User: The target is a GGDEF domain-containing protein from Alcanivorax.

Target sequence: MSQELQRRRRAIATGLTPYMNEPLLLEAISLWQQTYAERPRFSLQGFVSELCQMFDLGERRHQIHMSLVQAMTLSEQELADDPLAGSEENPAREHPCSQAFEQIMRSLWEGIGARAASQLRLDMAAQLRSNQVGAETRLTMEYWLQAPERPLAPLTLAALRDQLNRTYVLLCERLGPVEADQQLKAAYQNALQTRIDPTALRQLL

Starting nanobody, numbered sequentially along the chain: QLQLVESGGGLVQAGGSMRLSCAASRNIIIFNLGWHRQAPGKQRELVAKIEANSIYYADSVKGRFTISRDNTKNTVYLQMNSLKVEDTAVYYCAAKQIVLAQYYWGQGTQVTVSS

The two are predicted to dock like this:
């Protein structure tokens, strides 16, 4: 685990502490690490936007943004302790919500059988043409669905949840809502038996 | 992760009608949705819920209350007709993710039925 990543996490924790309790803080820091920490271009504005939407902190958006900017300049002794210390020895955790989405989709496709899974993937691809699906999500999902054995490139938690919801609607249309619920429940239980971070699965869901 | 905000409560005369609304902070399509109530000095009780394709009502409200949802507005409704004094309670919106045991609760809205 990079010491630079750990320092940046401590800065994020320091800047967020005045605005949220510890459970929310841990969730926010996990979001940052999953989605924003390793993007080619750090997007503090994007992180603050998603965070405020997720936790209903929109009235504090400017204050949170400024607090984070200030925290990035603090000395080592001014930074809060790393709230995720001890969990950093697995680098595969860099995009855990996107990895969780990938895994729950694979488990779902395995559970419904090859023919139904192929049809569902076609339906998932078709719904990407909706004008309510952002361009980055559309391109990322189209690329992945063409060859789902490839890793899913990172998406925001909001985009992943939207895609999960749309997939559930499609699943209900194929199977009816009772069977769709059963299959999604089974997919979740099967995904828990892989190496996917269970916290990321819960955040996604 | 999910915030719920109830509205529509207040004072109503017995025999009257009232509609409660519950706004969700995100899409609710993969949640089981419900309304609970807590009268003073009593335990919180389930009033109505939507699960999969099933709707459940407590016996005390059957035929008088209707639960519904509008997924495009991320909103759950409780239409309450033929209100009785014993319907007086704080009403809470609840959502349960379809695969998790976790519930999300609103802060509640007061309904007072006067005779």
């Amino acid at each position: 685990m990079s010491q630079e990543l750990q320092r940046r996490r401590r800065a994020i924790a320091t800047g967020l502490t005045p605005y949220m309790n510890e459970p929310l803080l841990l969730e926010a820091i996990s979001l940052w690490q999953q989605t924003y920490a390793e993007r080619p271009r750090f997007s503090l504005q994007g992180f603050v936007s998603e965070l405020c939407q997720m936790f209903d902190l929109g009235e504090r958006r400017h204050q949170i943004h400024m607090s984070l900017v200030q925290a990035m300049t603090l000395s080592e002794q001014e930074l809060a302790d790393d709230p995720l210390a001890g969990s950093e020895e697995n680098p595969a955790r860099e995009h855990p919500c996107s990895q969780a989405f990938e895994q729950i989709m694979r488990s779902l496709w395995e559970g419904i059988g090859a023919r139904a899974a192929s049809q569902l993937r076609l339906d998932m691809a078709a719904q990407l043409r909706s004008n309510q699906v952002g361009a980055e999500t559309r391109l990322t999902m189209e690329y992945w669905l063409q060859a789902p054995e490839r890793p899913l490139a990172p998406l925001t938690l909001a985009a992943l949840r939207d895609q999960l919801n749309r997939t559930y609607v499609l699943l209900c249309e194929r199977l009816g809502p009772v069977e769709a619920d059963q299959q999604l429940k089974a997919a979740y239980q099967n995904a828990l038996q892989t190496r996917i971070d269970p916290t990321a699965l819960r955040q996604l869901l | 992760q999910l915030q719920l905000v109830e509205s529509g409560g207040g004072l109503v005369q017995a025999g009257g009608s009232m509609r409660l609304s519950c706004a969700a902070s995100r899409n609710i399509i993969i949640f089981n949705l419900g309304w609970h109530r807590q009268a003073p000095g009593k335990q919180r009780e389930l009033v109505a819920k939507i699960e999969a394709n099933s709707i459940y009502y407590a016996d005390s409200v059957k035929g008088r209350f209707t639960i519904s949802r509008d997924n495009t507005k991320n909103t759950v409704y409780l239409q309450m007709n033929s209100l009785k004094v014993e319907d007086t309670a704080v009403y809470y919106c609840a959502a349960k993710q379809i695969v998790l045991a976790q519930y999300y609760w609103g802060q509640g809205t007061q309904v007072t039925v006067s005779s």

Expert: All structures and binding effects here are model predictions, not experimental findings.

User: Does predicted binding rise after Asn53Gly?

Expert: Yes, it rises, and this candidate becomes the reference, the design to beat. In CDR2, Asn53 rests against target Pro177. Glycine hardly reaches it, but neighbouring Ala52 gains contact with target Val178, so removing the side chain may let the loop settle better.

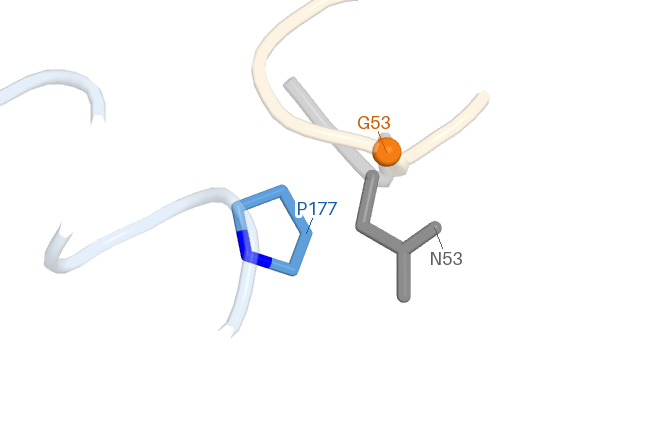
Asn53Gly beside target Pro177, with the old side chain gray, the new residue orange and the target's residues blue. These views use one predicted model apiece and draw its polar contacts as dashes; a bond that most other predictions lack is treated as absent in the text.

User: Does Ile29Leu make a better or a worse binder?

Expert: A far worse one, by prediction. Ile29 in CDR1 lies against target Asn165, Tyr168 and Val169, while the leucine variant cannot be placed reliably. The two residues are the same size, which suggests that shape matters here.

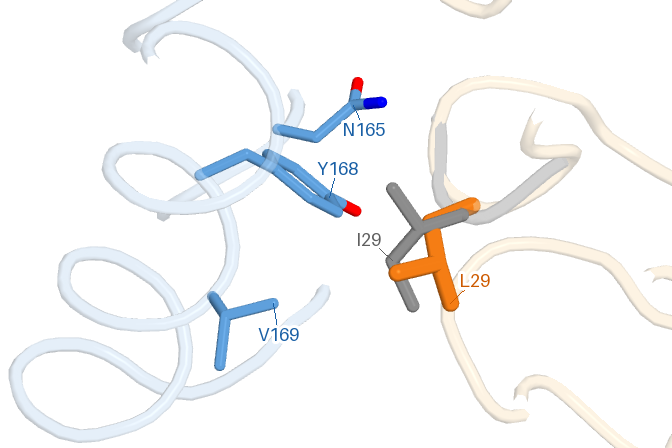
Ile29Leu laid onto the earlier pose, with target Asn165, Tyr168 and Val169.

User: Could Leu100Ile cost the binder some grip?

Expert: No, the modelled grip stays about as before, and the reference keeps leucine. This CDR3 position loses target Leu205 but retains Tyr188, where either hydrophobic side chain seems adequate.

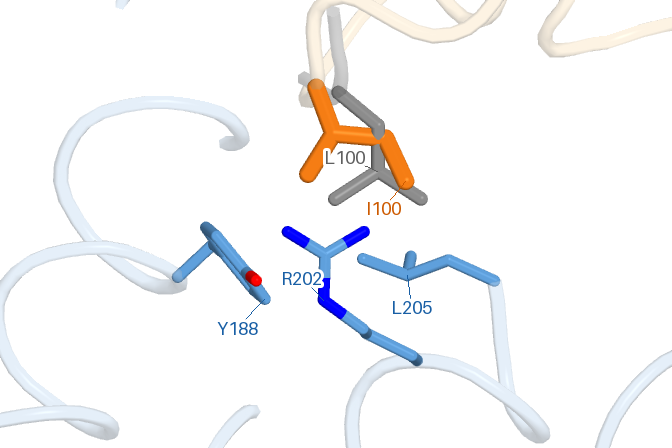
Leu100Ile with target Tyr188, Arg202 and Leu205.

User: Does Ile29Val make the association less stable?

Expert: No, computed stability is about the same, and Ile29 stays. Valine keeps target Asn165 and Tyr168 but loses Val169, while binder Ile30 picks up Asn165. Valine and isoleucine both branch next to the backbone, unlike leucine, which may be the shape this spot needs.

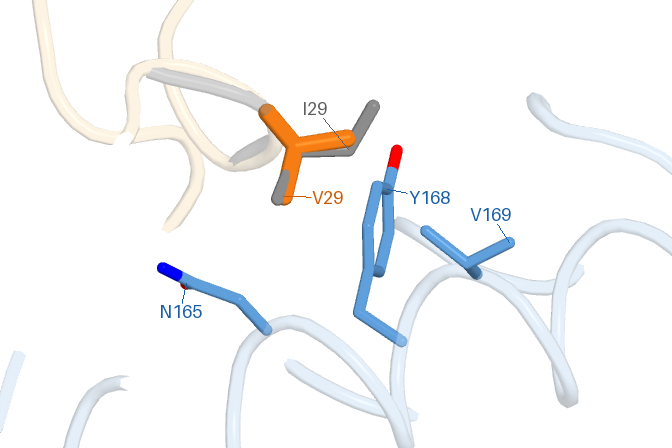
Ile29Val with target Asn165, Tyr168 and Val169, the old binder laid onto the new pose.

User: Does Asn27Asp+Val99Ala lose or gain affinity relative to the reference?

Expert: It is predicted to lose a great deal. In the reference, Asn27 in CDR1 touches target Asn165, and Val99 in CDR3 nestles among target Leu184, Lys185, Tyr188 and Leu205. The candidate has no dependable bound structure. Alanine may underfill that largely hydrophobic site, but either change could be responsible.

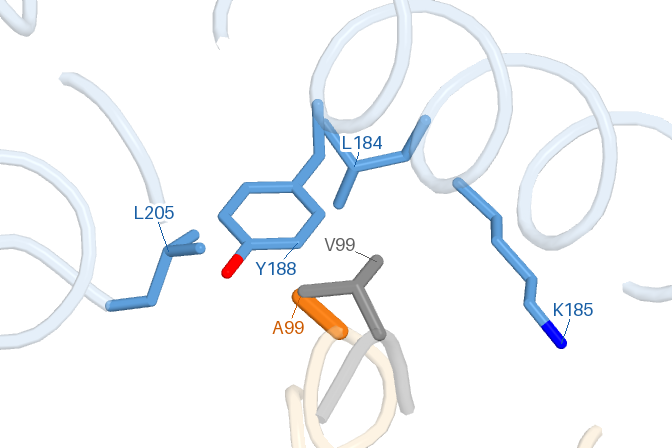
Val99Ala laid onto the earlier pose, with target Leu184, Lys185, Tyr188 and Leu205.

User: Is the binder improved by Ile98Pro?

Expert: It appears not; predicted binding worsens. Ile98 in CDR3 contacts target Tyr168, Asp181 and Leu184, whereas proline only grazes Lys185. Binder Leu100 gains target Arg202, but that apparently cannot offset the lost packing, and proline may also distort the loop.

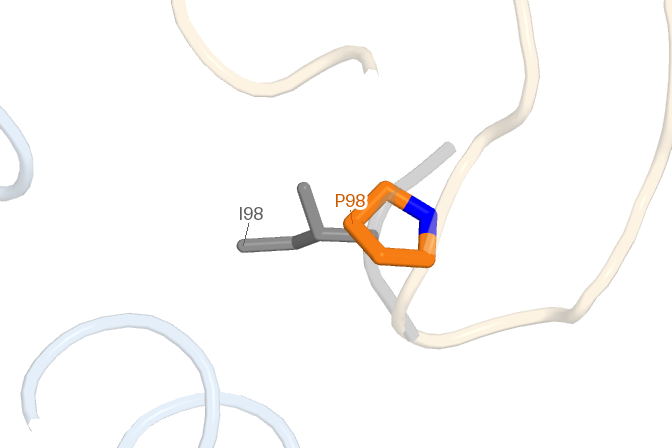
Ile98Pro, with the old binder laid onto the new pose.

User: Determine whether binding rises after Gly53Ala.

Expert: No, it is predicted to fall. Both residues only brush target Pro177, but binder Ala52 shifts from target Val178 to Pro177. Since glycine beats both alanine and asparagine, the loop may need its flexibility or its lack of a side chain.

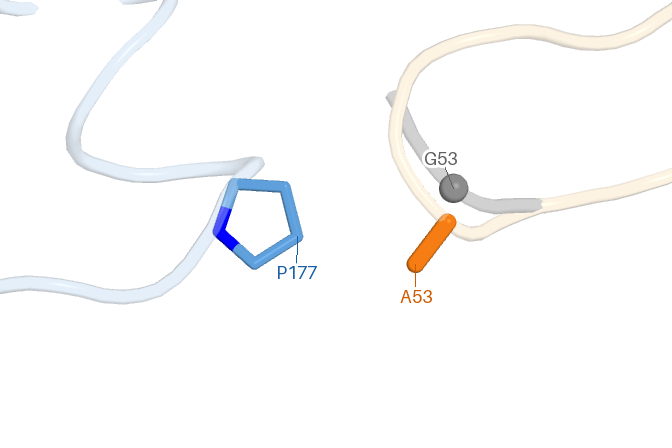
Gly53Ala beside target Pro177.

User: Is the Ile98Ser+Val99Phe candidate a better or a worse binder?

Expert: A much worse binder in the prediction. No trustworthy pose replaces the reference's CDR3 packing on target Tyr168, Asp181, Leu184, Lys185, Tyr188 and Leu205. Serine removes hydrophobic surface and phenylalanine may crowd its site, though their effects cannot be separated.

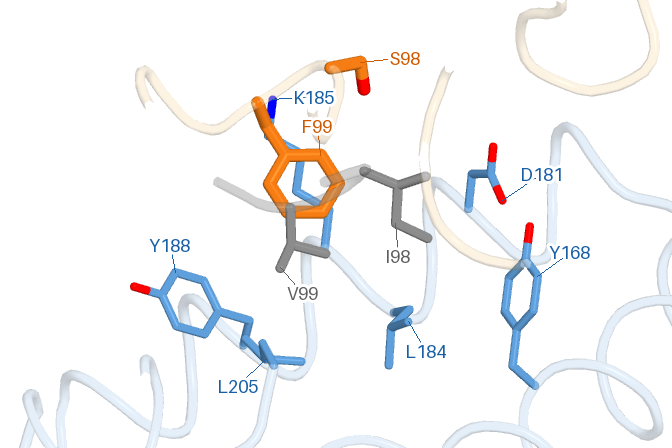
Ile98Ser+Val99Phe laid onto the earlier pose, with target Tyr168, Asp181, Leu184 and Tyr188.

User: Could Ile30Thr loosen the grip?

Expert: No, the expected grip is comparable, and the reference stands. Ile30 in CDR1 leans on target Leu164, while threonine meets Tyr168 instead. One contact may compensate for the other, allowing a smaller, more polar residue.

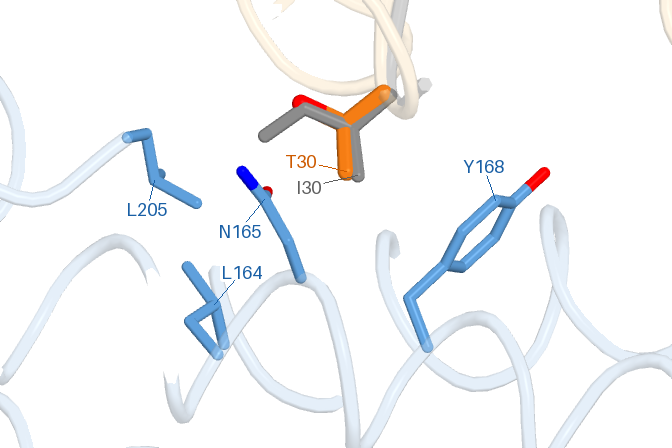
Ile30Thr with target Leu164, Asn165, Tyr168 and Leu205.

User: Does Ala52Lys+Val99Tyr destabilize the association?

Expert: Yes, the modelled association becomes far less stable. Ala52 sits against target Val178 and Val99 in the site around target Leu184 and Tyr188, but with both enlarged, no convincing complex emerges. Crowding at either position is a plausible cause.

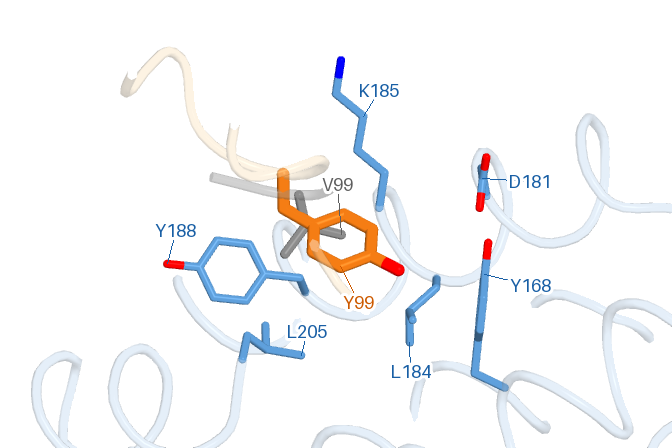
Val99Tyr with target Leu184, Lys185, Tyr188 and Leu205.

User: Does the Ala101Glu+Gln102Glu candidate lose or gain affinity?

Expert: It gains predicted affinity and becomes the reference. In CDR3, Ala101 has no consistent contact and Gln102 scarcely reaches target Arg202. Now Glu101 forms a salt bridge with target Lys185, and Glu102 another with Arg202. Binder Val99 loses Lys185, while Ile30 gains target Leu205. Charge pairing probably explains the gain, though neither glutamate is tested alone.

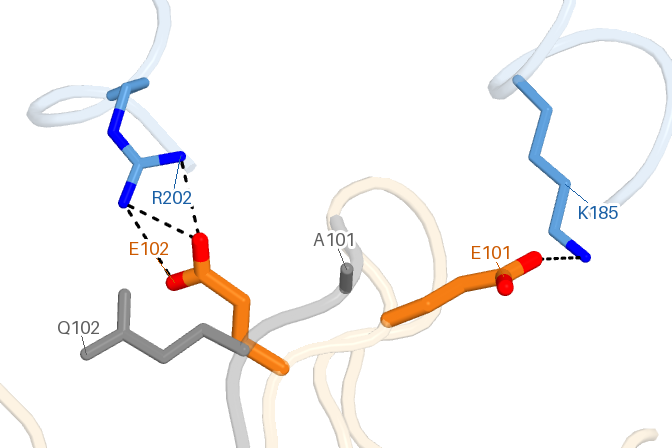
Ala101Glu+Gln102Glu with target Lys185 and Arg202.

User: Does Ala52Ser improve the binder?

Expert: It appears not; computed binding hardly moves, so Ala52 stays. Serine keeps the contact with target Val178 and adds a hydrogen bond to Asp181. That bond may merely repay the cost of taking polar groups out of water.

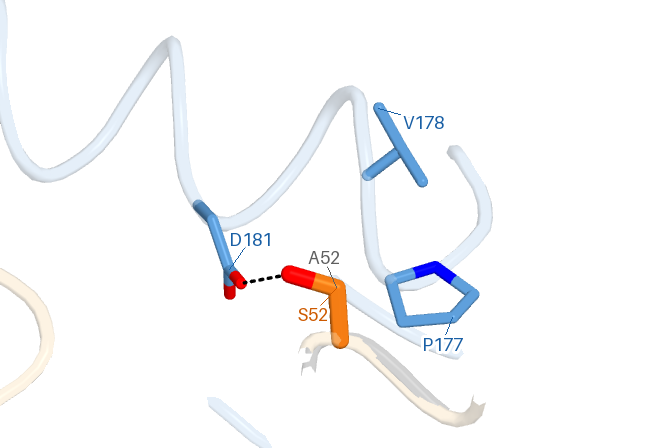
Ala52Ser with target Pro177, Val178 and Asp181.

User: Does binding rise after Val99Ile?

Expert: No, predicted binding falls. Both residues touch target Leu184, Tyr188 and Leu205, so their own contacts do not explain it. Binder Ile30 loses target Tyr168 and Leu205, however, hinting that the extra bulk disturbs nearby packing.

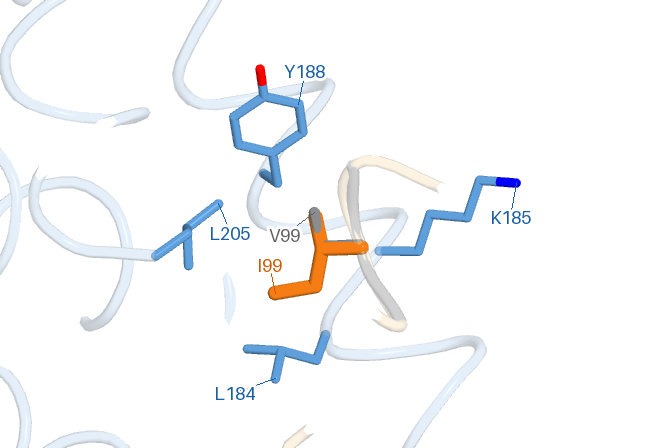
Val99Ile with target Leu184, Lys185, Tyr188 and Leu205.

User: Assess whether Asn27Tyr+Ala52Val gives a better or a worse binder.

Expert: A far worse binder, as modelled. Asn27 hydrogen-bonds to target Asn165, whereas tyrosine only skims Asp162 and Asn165. Position 52 trades target Val178 for Pro177, and binder Ile30 loses target Leu205. The missing bond and the altered packing could both contribute.

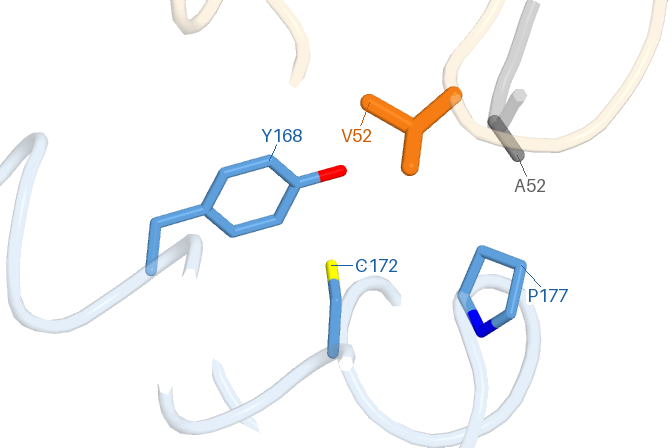
Ala52Val with target Tyr168, Cys172 and Pro177, the old binder laid onto the new pose.

User: Could Asn27Thr+Ile30Phe cost some grip on the target?

Expert: Yes, the predicted grip loosens. Thr27 loses the hydrogen bond to target Asn165. Where Ile30 touches target Tyr168 and Leu205, phenylalanine spreads across Leu164, Asn165, Tyr168 and Leu184. The lost bond may outweigh this broader packing, or the ring itself may fit poorly.

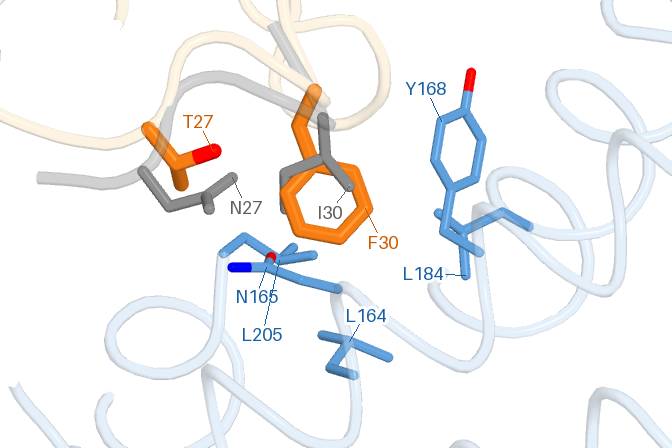
Asn27Thr+Ile30Phe with target Leu164, Asn165, Tyr168, Leu184 and Leu205.

User: Does Arg26Asp make the association less stable?

Expert: No, the computed association becomes more stable, making this the reference. Arg26 in CDR1 lies against target Arg161, positive beside positive, and aspartate replaces that likely repulsion with a salt bridge. Binder Ile30 also exchanges target Leu205 for Leu164 and Leu184, and binder Ile98 loses target Tyr168. The charge reversal is the simplest explanation.

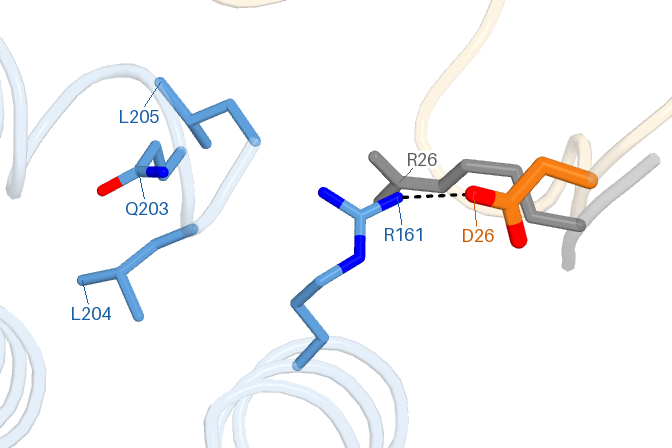
Arg26Asp with target Arg161, Gln203, Leu204 and Leu205.

User: Does Leu100Thr lose or gain affinity?

Expert: It loses predicted affinity. Leu100 contacts target Tyr188, Arg202 and Leu205, and threonine keeps only Tyr188. Binder Gln97 gains packing against Leu205 and binder Tyr104 a hydrogen bond to Arg202, without making up the difference. Since isoleucine is tolerated in an earlier candidate, this position probably needs hydrophobic bulk.

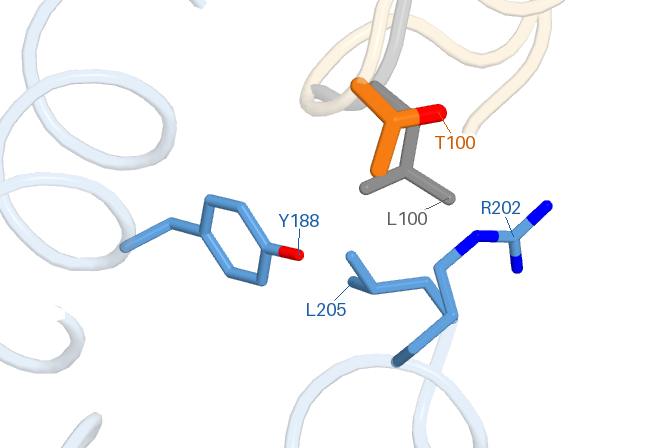
Leu100Thr with target Tyr188, Arg202 and Leu205.

User: Which design is best overall?

Expert: The one carrying Arg26Asp+Asn53Gly+Ala101Glu+Gln102Glu. It is predicted to bind far better than the start, with a confidently modelled interface.

Its sequence: QLQLVESGGGLVQAGGSMRLSCAASDNIIIFNLGWHRQAPGKQRELVAKIEAGSIYYADSVKGRFTISRDNTKNTVYLQMNSLKVEDTAVYYCAAKQIVLEEYYWGQGTQVTVSS

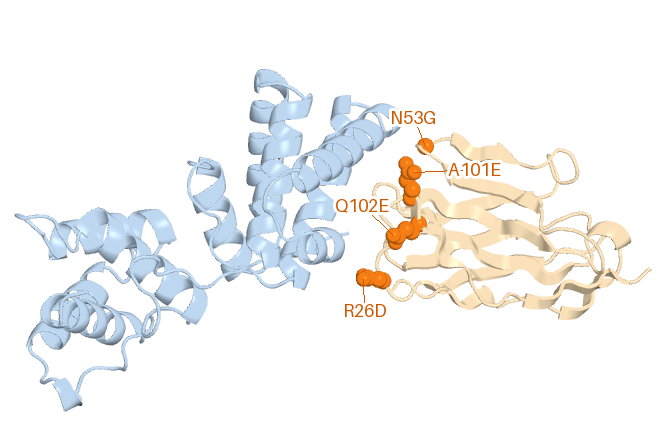
The final complex, with the target pale blue, the binder pale orange and side chains that differ from the start as orange spheres.

User: What does this target want from a binder?

Expert: The predictions favor closely fitted hydrophobic side chains on a mostly helical site, with acidic partners for its positive charges. Binder Asp26, Glu101 and Glu102 pair with target Arg161, Lys185 and Arg202, respectively.

In CDR3, they favor Ile98 against target Asp181, Val99 among target Leu184, Tyr188 and Leu205, and leucine or isoleucine at 100, while Gln97 hydrogen-bonds to the backbone of target Leu205. In CDR1, isoleucine or valine at 29 suits target Asn165 and Tyr168, position 30 accepts isoleucine or threonine, and Asn27 supplies a hydrogen bond to Asn165. CDR2 does best with glycine at 53 and alanine or serine at 52, beside target Pro177 and Val178.

The predictions disfavor arginine at 26, leucine at 29, alanine or asparagine at 53, proline at 98, threonine at 100 and even the small step to isoleucine at 99. Replacing Asn27, putting bulky residues at 30 or 52, using serine at 98 or resizing Val99 more drastically also looks risky, though that evidence comes only from paired changes.